Engineer: Let's begin with the cysteine pair. The target is the periplasmic mercury ion-binding protein from Pseudomonadota, and those two cysteines are what grip the metal. The binder is a nanobody, and both chains are numbered sequentially.
Target sequence: MARLPIFLALAFLVSPHAASAAERTVTLTVDNMYCEACPYMVKKAIEHVSGVSKVTVSFKDKTAVVVFDDAKAGVKDLTSAATNAGFPSALKS
Starting nanobody: EVQLVESGGGVVQPGGSLRLSCVASRITVSLNMMAWYRQTPGNQRDWLATITPTGYTAYADSVKGRFTVSRDNAKNTVYLQMNSLRPEDTALYYCRDPRRGYWGQGTLVTVSS
What surrounds the pair?

Analyst: Target Cys35 lies in a loop and Cys38 in the helix that follows, with Tyr34, Tyr40 and Met41 close by. A second loop brings Gly86 and Phe87. In the starting model, binder Met33 in CDR1 covers Tyr34, Cys38 and Phe87, while CDR2 lies along Met41. All of this is computed: a structure prediction model's interface score, not a laboratory assay, settles each outcome, and the structures are modelled too.

Engineer: The first variant carries p.Pro98Lys and p.Arg99Tyr, both in CDR3. Pro98 only grazes target Tyr34 and Cys35, while Arg99 rests against Tyr34. What happens?

Analyst: It scores far below the parent sequence, which stays unchanged. The model no longer places the binder confidently, so there are no new contacts to read. Losing arginine's long, charged side chain may matter, but the two mutations can't be separated.

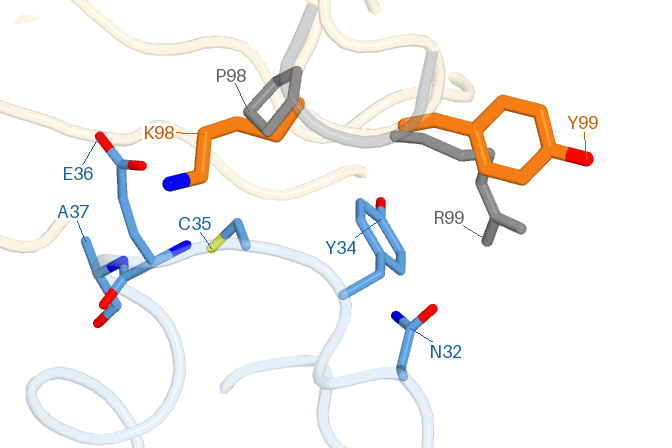
p.Pro98Lys and p.Arg99Tyr near target Tyr34, Cys35 and Glu36, laid onto the earlier pose; old side chains are gray, new ones orange, target residues blue. Dashes in these pictures mark polar contacts in a single prediction; the text counts only contacts that most of the models share.

Engineer: Then take p.Arg99Leu by itself, with the same contact to target Tyr34 at stake.

Analyst: This mutation is predicted to be severely damaging, and the parent sequence stands. Again no reliable pose emerges. Leucine is shorter and uncharged, so the likely loss is arginine's reach and positive charge, which tyrosine lacks as well.

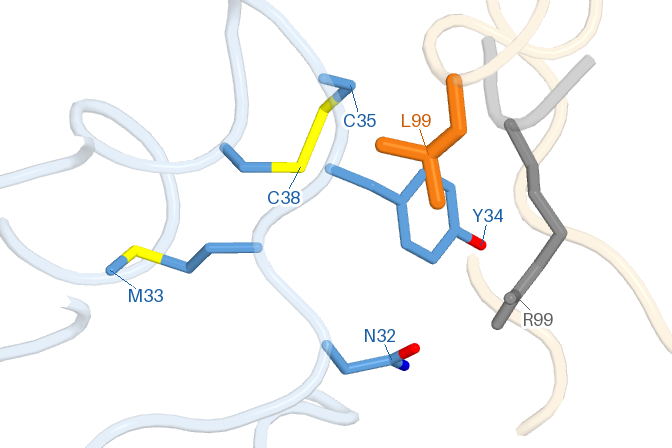
p.Arg99Leu near target Tyr34, Cys35 and Cys38, laid onto the earlier pose.

Engineer: In CDR2, p.Thr50Gln replaces a small polar residue that sits on target Met41.

Analyst: The variant scores above the parent sequence and replaces it. Gln50 still covers Met41, and neighbouring Thr52 now reaches Met41 and Phe87. Thr54 adds a hydrogen bond to the backbone of Gly86, although Asp61 loses its bond to Tyr40. Glutamine's greater length, with polarity kept, plausibly suits this spot.

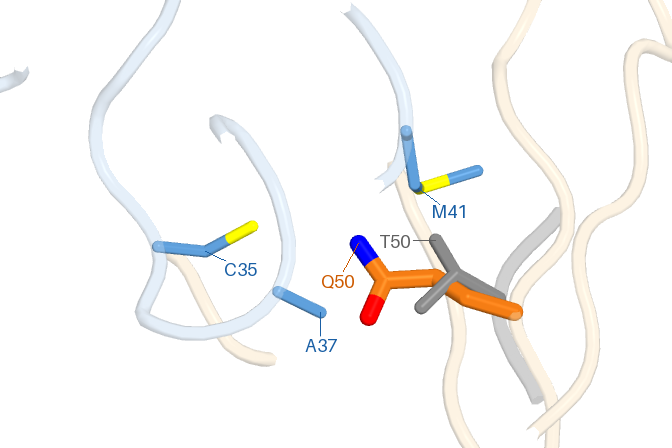
p.Thr50Gln beside target Cys35, Ala37 and Met41.

Engineer: Next is p.Ala58Val, at the far end of CDR2. Alanine touches only target Met41.

Analyst: It is predicted to weaken binding, so Ala58 stays. Val58 does gain Tyr40, but Thr54 loses its contacts with Gly86, and the backbone of Tyr59 loses its hydrogen bond to Tyr40. The extra bulk may disturb its neighbours more than it helps locally.

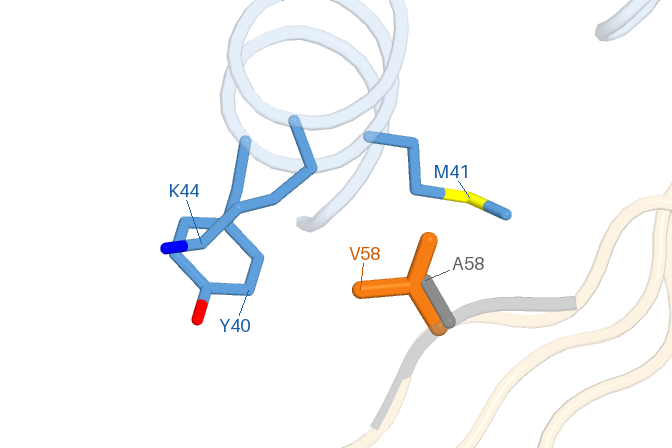
p.Ala58Val beside target Tyr40, Met41 and Lys44.

Engineer: Now a pair: p.Tyr56Phe in CDR2 and p.Arg100Ser in CDR3. Tyr56 covers target Met41, Ala45 and Ala85; Arg100 has no steady contact.

Analyst: Together they are predicted to boost binding, and both carry forward. Phe56 keeps all three contacts and adds Lys44, while Ser100 still touches nothing steadily. An aromatic ring without the hydroxyl may suit this mostly nonpolar patch, but the pair doesn't show which mutation helps.

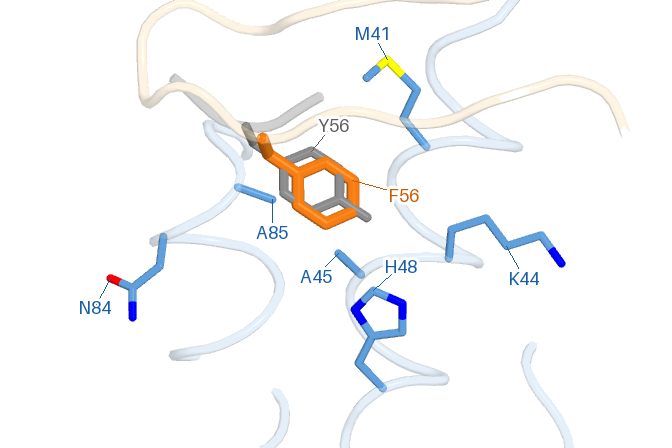
p.Tyr56Phe beside target Met41, Lys44, Ala45 and Ala85.

Engineer: Back to CDR1 for p.Met33Ile. Methionine covers target Tyr34, Cys38 and Phe87.

Analyst: The variant scores below the parent sequence, so Met33 remains. Ile33 keeps Tyr34 and Phe87, picks up Cys35 and gains a backbone hydrogen bond to Tyr34, but gives up Cys38. Isoleucine's shorter, branched side chain probably can't replace methionine's reach.

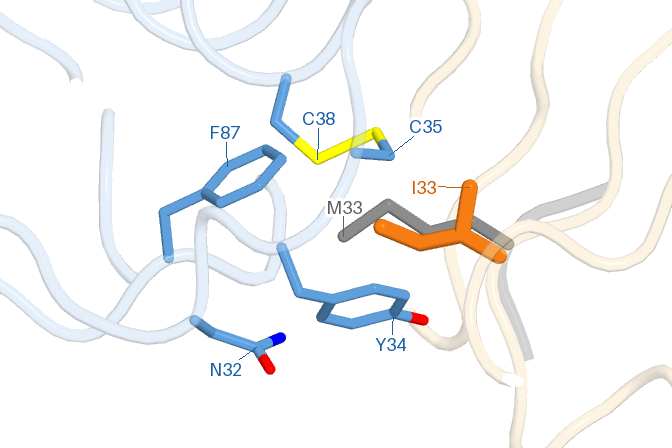
p.Met33Ile beside target Tyr34, Cys35, Cys38 and Phe87.

Engineer: What about p.Ile51Glu with p.Thr52Gly? Ile51 just grazes target Met41, whereas Thr52 covers Met41 and Phe87 and hydrogen-bonds to the backbone of Ala85.

Analyst: That double mutation is predicted to diminish binding greatly, and neither change is kept. Glu51 has no steady contact and Gly52 merely brushes Met41. Glycine has no side chain with which to make threonine's bond, a probable part of the loss, though Glu51 may contribute.

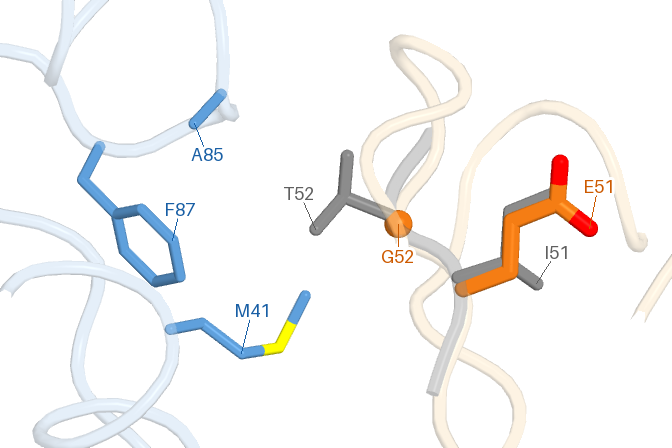
p.Thr52Gly and p.Ile51Glu near target Met41, Ala85 and Phe87.

Engineer: The next variant has three: p.Ile51Leu, p.Phe56Ser and p.Tyr59Phe. Ile51 grazes target Met41, Phe56 covers Met41, Lys44, Ala45 and Ala85, and the backbone of Tyr59 bonds to Tyr40.

Analyst: Far below the parent sequence, which is retained. The model offers no dependable placement. Serine is small and polar where phenylalanine gave a broad nonpolar surface, a likely contributor, but the three mutations are not separated.

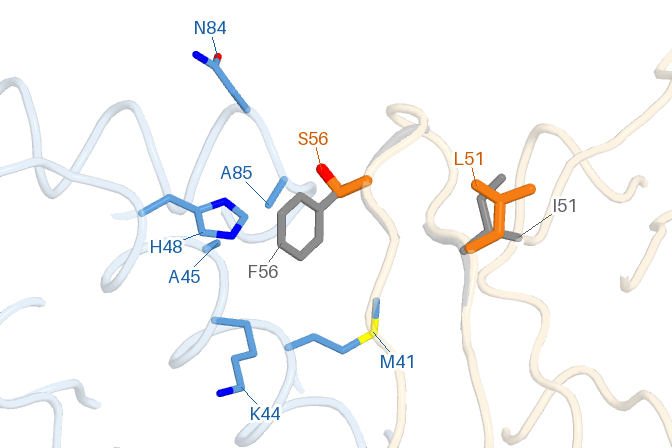
p.Phe56Ser and p.Ile51Leu near target Met41, Lys44, Ala45 and Ala85, laid onto the earlier pose.

Engineer: p.Ala58Val returns, now with p.Pro53Ser and p.Thr57Ile. Ala58 touches target Tyr40 and Met41, Thr57 barely meets Met41, and Pro53 touches nothing steadily.

Analyst: This trio scores above the parent sequence, and all three mutations are adopted. Val58 holds Tyr40 and Met41 and adds Lys44; Ser53 and Ile57 make no steady contact. Valine's larger nonpolar surface may help here, yet the same mutation alone scored below an earlier parent sequence. Either its companions or the changed background, with Phe56 and Ser100, could account for the difference.

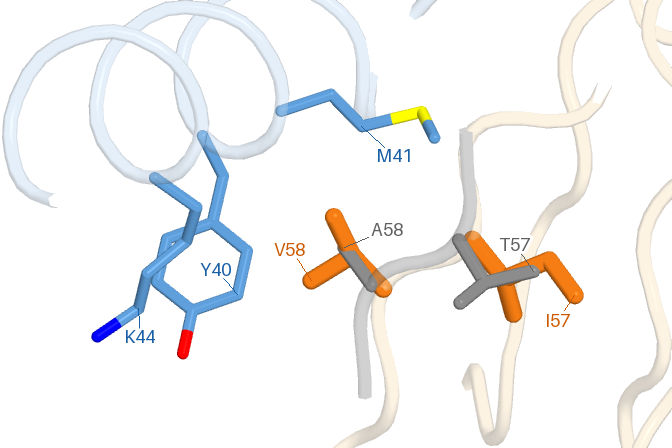
p.Ala58Val and p.Thr57Ile near target Tyr40, Met41 and Lys44.

Engineer: Consider p.Gln50Thr, p.Thr54Asn and p.Pro98Leu. Gln50 covers target Met41, Pro98 covers Cys35, and Thr54 packs against Ala85 while bonding to the backbones of Asn84 and Ala85.

Analyst: They are predicted to be very damaging together, so none is kept. Thr50 and Leu98 hold their old contacts, but Asn54 keeps only the Asn84 bond and shifts its packing to that residue. The lost contacts with Ala85 are a plausible cause, not an isolated one.

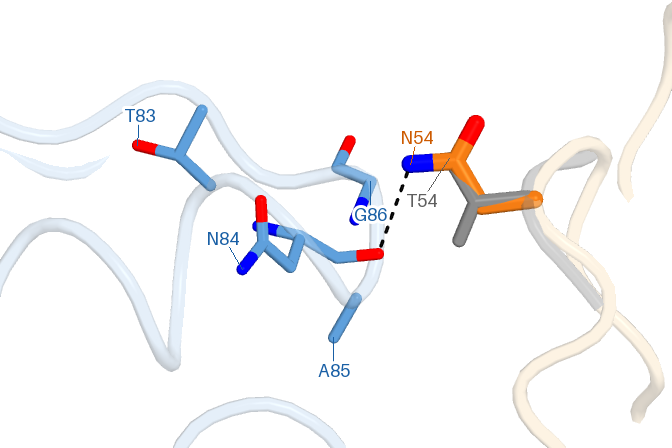
p.Thr54Asn beside target Asn84, Ala85 and Gly86.

Engineer: And larger side chains: p.Thr54Phe, p.Phe56Trp and p.Tyr59Met? Thr54 and Phe56 have the contacts already described, while Tyr59 now barely reaches target Tyr40.

Analyst: Binding is predicted to weaken sharply, and the parent sequence holds. No trustworthy pose is left to inspect. Phe54 can't form threonine's side-chain hydrogen bonds, and the added bulk may not fit, but the blame can't be divided.

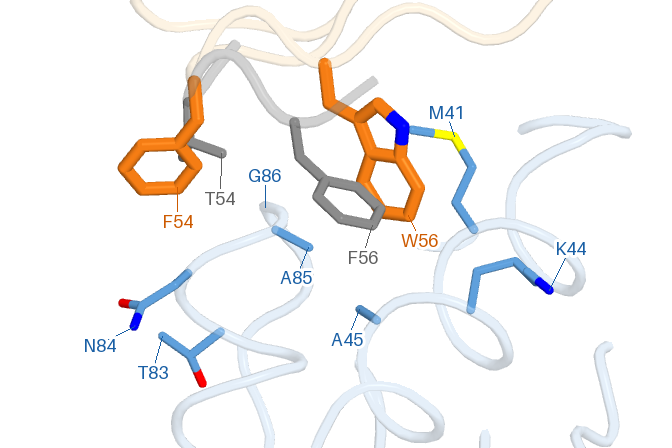
p.Phe56Trp and p.Thr54Phe near target Met41, Lys44, Asn84 and Ala85.

Engineer: p.Phe56Met tests that position alone. Phenylalanine covers target Met41, Lys44, Ala45 and Ala85.

Analyst: It falls far below the parent sequence, so Phe56 stays. Met56 keeps three of those contacts but loses Lys44, and Trp47 loses Tyr40. Other residues gain contacts, including Met33 and Gln50 at Cys35, so the tally doesn't explain so large a drop. The missing aromatic ring is the simplest inference.

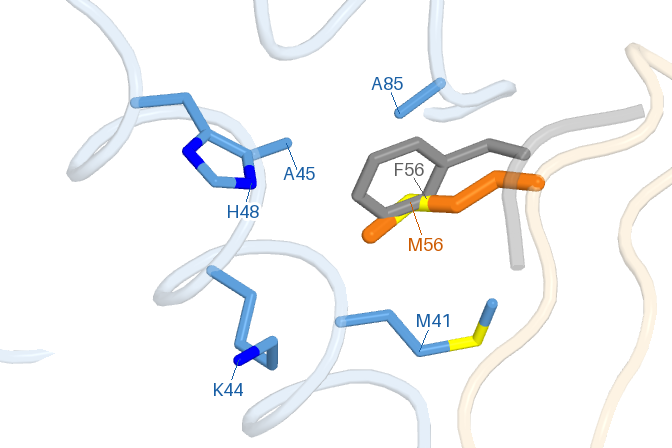
p.Phe56Met beside target Met41, Lys44, Ala45 and Ala85.

Engineer: Then p.Val58Gly, removing a side chain that touches target Tyr40, Met41 and Lys44.

Analyst: The mutation is predicted to weaken binding, and Val58 is retained. Gly58 only skims Met41. Tyr37 gains contact with Glu36 and Phe56 with His48, but these evidently don't compensate for the nonpolar surface that valine probably supplies.

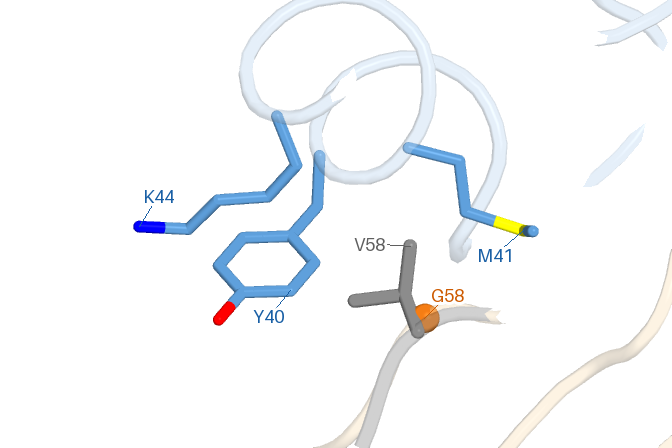
p.Val58Gly beside target Tyr40, Met41 and Lys44.

Engineer: How does p.Gln50Ile fare, given that glutamine rests on target Met41?

Analyst: Poorly: it scores far below the parent sequence and isn't carried forward. Ile50 still covers Met41, and Met33 gains Cys35 and Met41, while Thr54 loses its packing on Ala85. The contacts don't fully account for the size of the fall; losing glutamine's polar end is a reasonable guess.

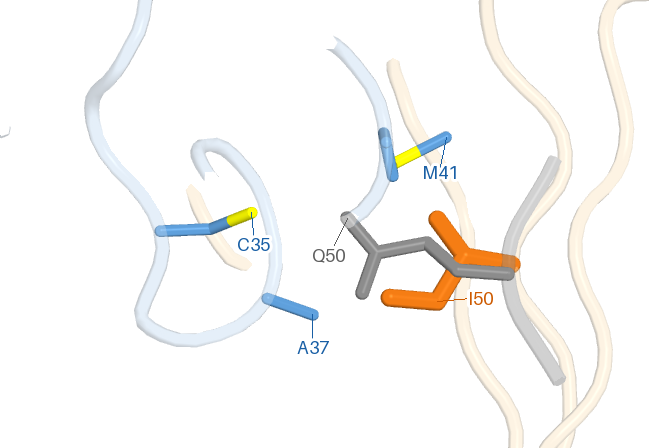
p.Gln50Ile beside target Cys35, Ala37 and Met41.

Engineer: Another trio: p.Gln50Thr, p.Ser53Ala and p.Phe56Tyr. Gln50 sits on target Met41, Phe56 on Met41, Lys44, Ala45 and Ala85, and Ser53 on nothing steady.

Analyst: The trio is predicted to diminish binding, leaving the parent sequence in place. Thr50 keeps Met41, and Tyr56 bonds to the backbone of Ala45 but loses Lys44. Ala53 remains without steady contact. A shorter residue at 50 and an added hydroxyl at 56 may both cost something, but the variant can't apportion it.

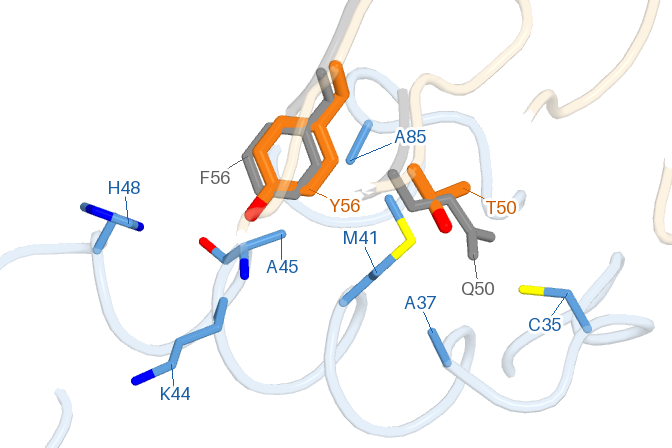
p.Phe56Tyr and p.Gln50Thr near target Met41, Lys44, Ala45 and Ala85.

Engineer: What of p.Thr54Ile, p.Val58Leu and p.Pro98Met? These replace the Asn84 and Ala85 bonds, the Tyr40, Met41 and Lys44 patch, and the contact with Cys35, all on the target.

Analyst: The combination is predicted to be highly damaging, and nothing changes in the parent sequence. The binder's placement becomes uncertain. Isoleucine can't make threonine's side-chain hydrogen bonds, a likely factor among three.

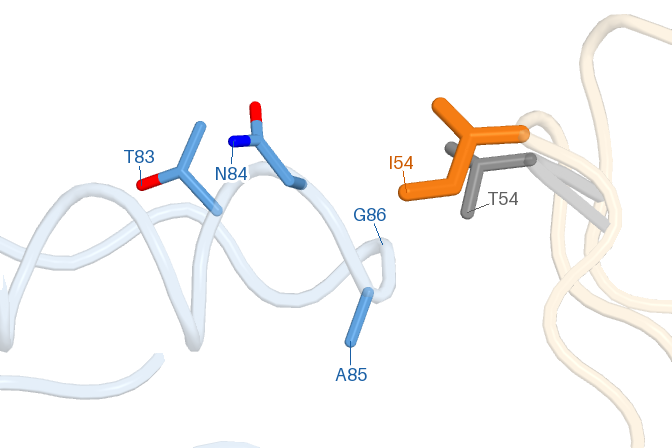
p.Thr54Ile near target Asn84, Ala85 and Gly86.

Engineer: Next, p.Ser53Ala, p.Phe56Tyr and p.Val58Asp. Ser53 has no steady contact; Phe56 and Val58 share target Met41 and Lys44.

Analyst: Again far below, and all three are dropped. The model gives no firm pose. Aspartate puts a negative charge where valine met Met41, probably a poor exchange even with Lys44 nearby, though its companions may matter too.

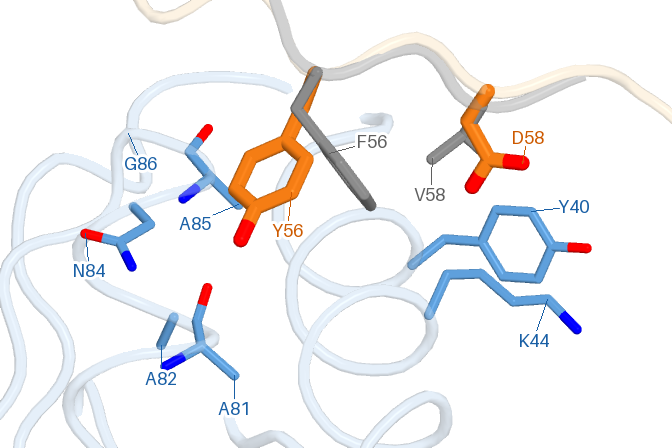
p.Val58Asp and p.Phe56Tyr near target Tyr40, Lys44 and Ala85, laid onto the earlier pose.

Engineer: And p.Ile51Lys, p.Thr52Asn and p.Phe56Ala? Ile51 grazes target Met41, Thr52 covers Met41, Ala85 and Phe87 and bonds to the backbone of Ala85, and Phe56 has its usual four contacts.

Analyst: Predicted binding drops steeply, and the parent sequence survives intact. Without a confident pose, the new contacts are unknown. Alanine removes most of phenylalanine's surface, a probable but unisolated cause.

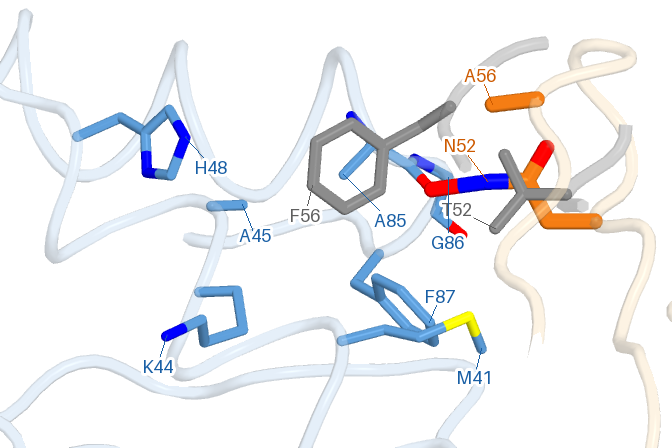
p.Thr52Asn and p.Phe56Ala near target Met41, Ala45, Ala85 and Phe87.

Engineer: Finally, p.Thr52Phe with p.Thr54His, replacing both threonines that bond to the backbone of target Ala85.

Analyst: This pair also scores far below the parent sequence and is rejected. No secure pose remains. Both new side chains are much bulkier, and phenylalanine can't hydrogen-bond through its side chain, so crowding and a lost bond are likely, in unknown proportion.

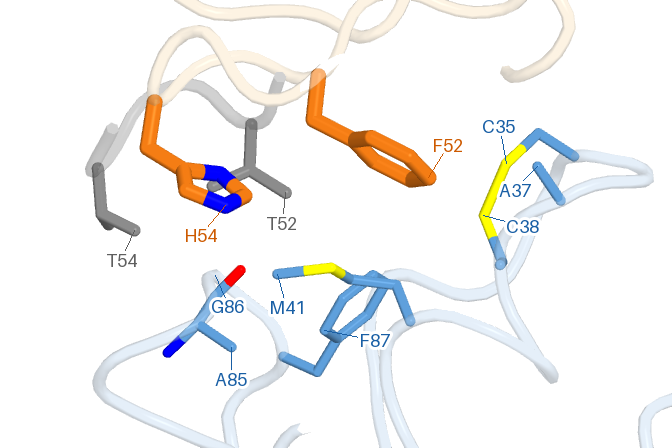
p.Thr52Phe and p.Thr54His near target Met41, Ala85, Gly86 and Phe87.

Engineer: Which sequence stands at the end?

Analyst: The one formed by the Gln50 variant, the Phe56 and Ser100 pair, and the Ser53, Ile57 and Val58 trio. It scores far above the starting nanobody.
Final nanobody: EVQLVESGGGVVQPGGSLRLSCVASRITVSLNMMAWYRQTPGNQRDWLAQITSTGFIVYADSVKGRFTVSRDNAKNTVYLQMNSLRPEDTALYYCRDPRSGYWGQGTLVTVSS

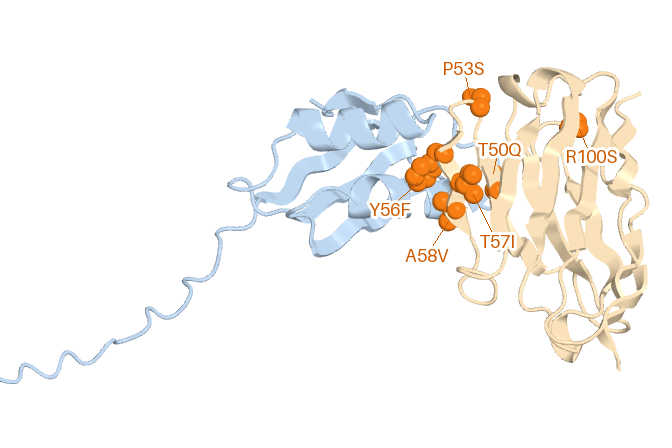
The whole final complex, with the target pale blue, the binder pale orange and the side chains that differ from the start as orange spheres.

Engineer: So what does this target want from a binder?

Analyst: The predictions favor a CDR2 that fits closely around target Met41. Position 50 favors a long polar side chain: glutamine beats threonine directly, and isoleucine fails alone. Position 56 favors an aromatic ring, probably phenylalanine; methionine fails alone, while tyrosine and tryptophan were judged only in company. Position 58 favors modest nonpolar bulk in the final background, where glycine is worse, but valine's benefit depends on context or companions.

Threonine at 52 and 54 appears to suit the backbone around Asn84 and Ala85. Every replacement there scores far below, though always alongside other mutations. In CDR1, Met33 outperforms isoleucine over Tyr34, Cys38 and Phe87. In CDR3, Arg99 against Tyr34 looks hard to replace, and leucine alone is enough to lose the pose. Pro98 beside Cys35 is best left alone, on weaker evidence. Trp47 covers Ala37 and Tyr40 but is never varied.

The things to avoid are trimming the side chains at 56 and 58, removing polarity at 50, and losing the charge at 99. Contact counts alone are a poor guide: several variants gain contacts and still score lower.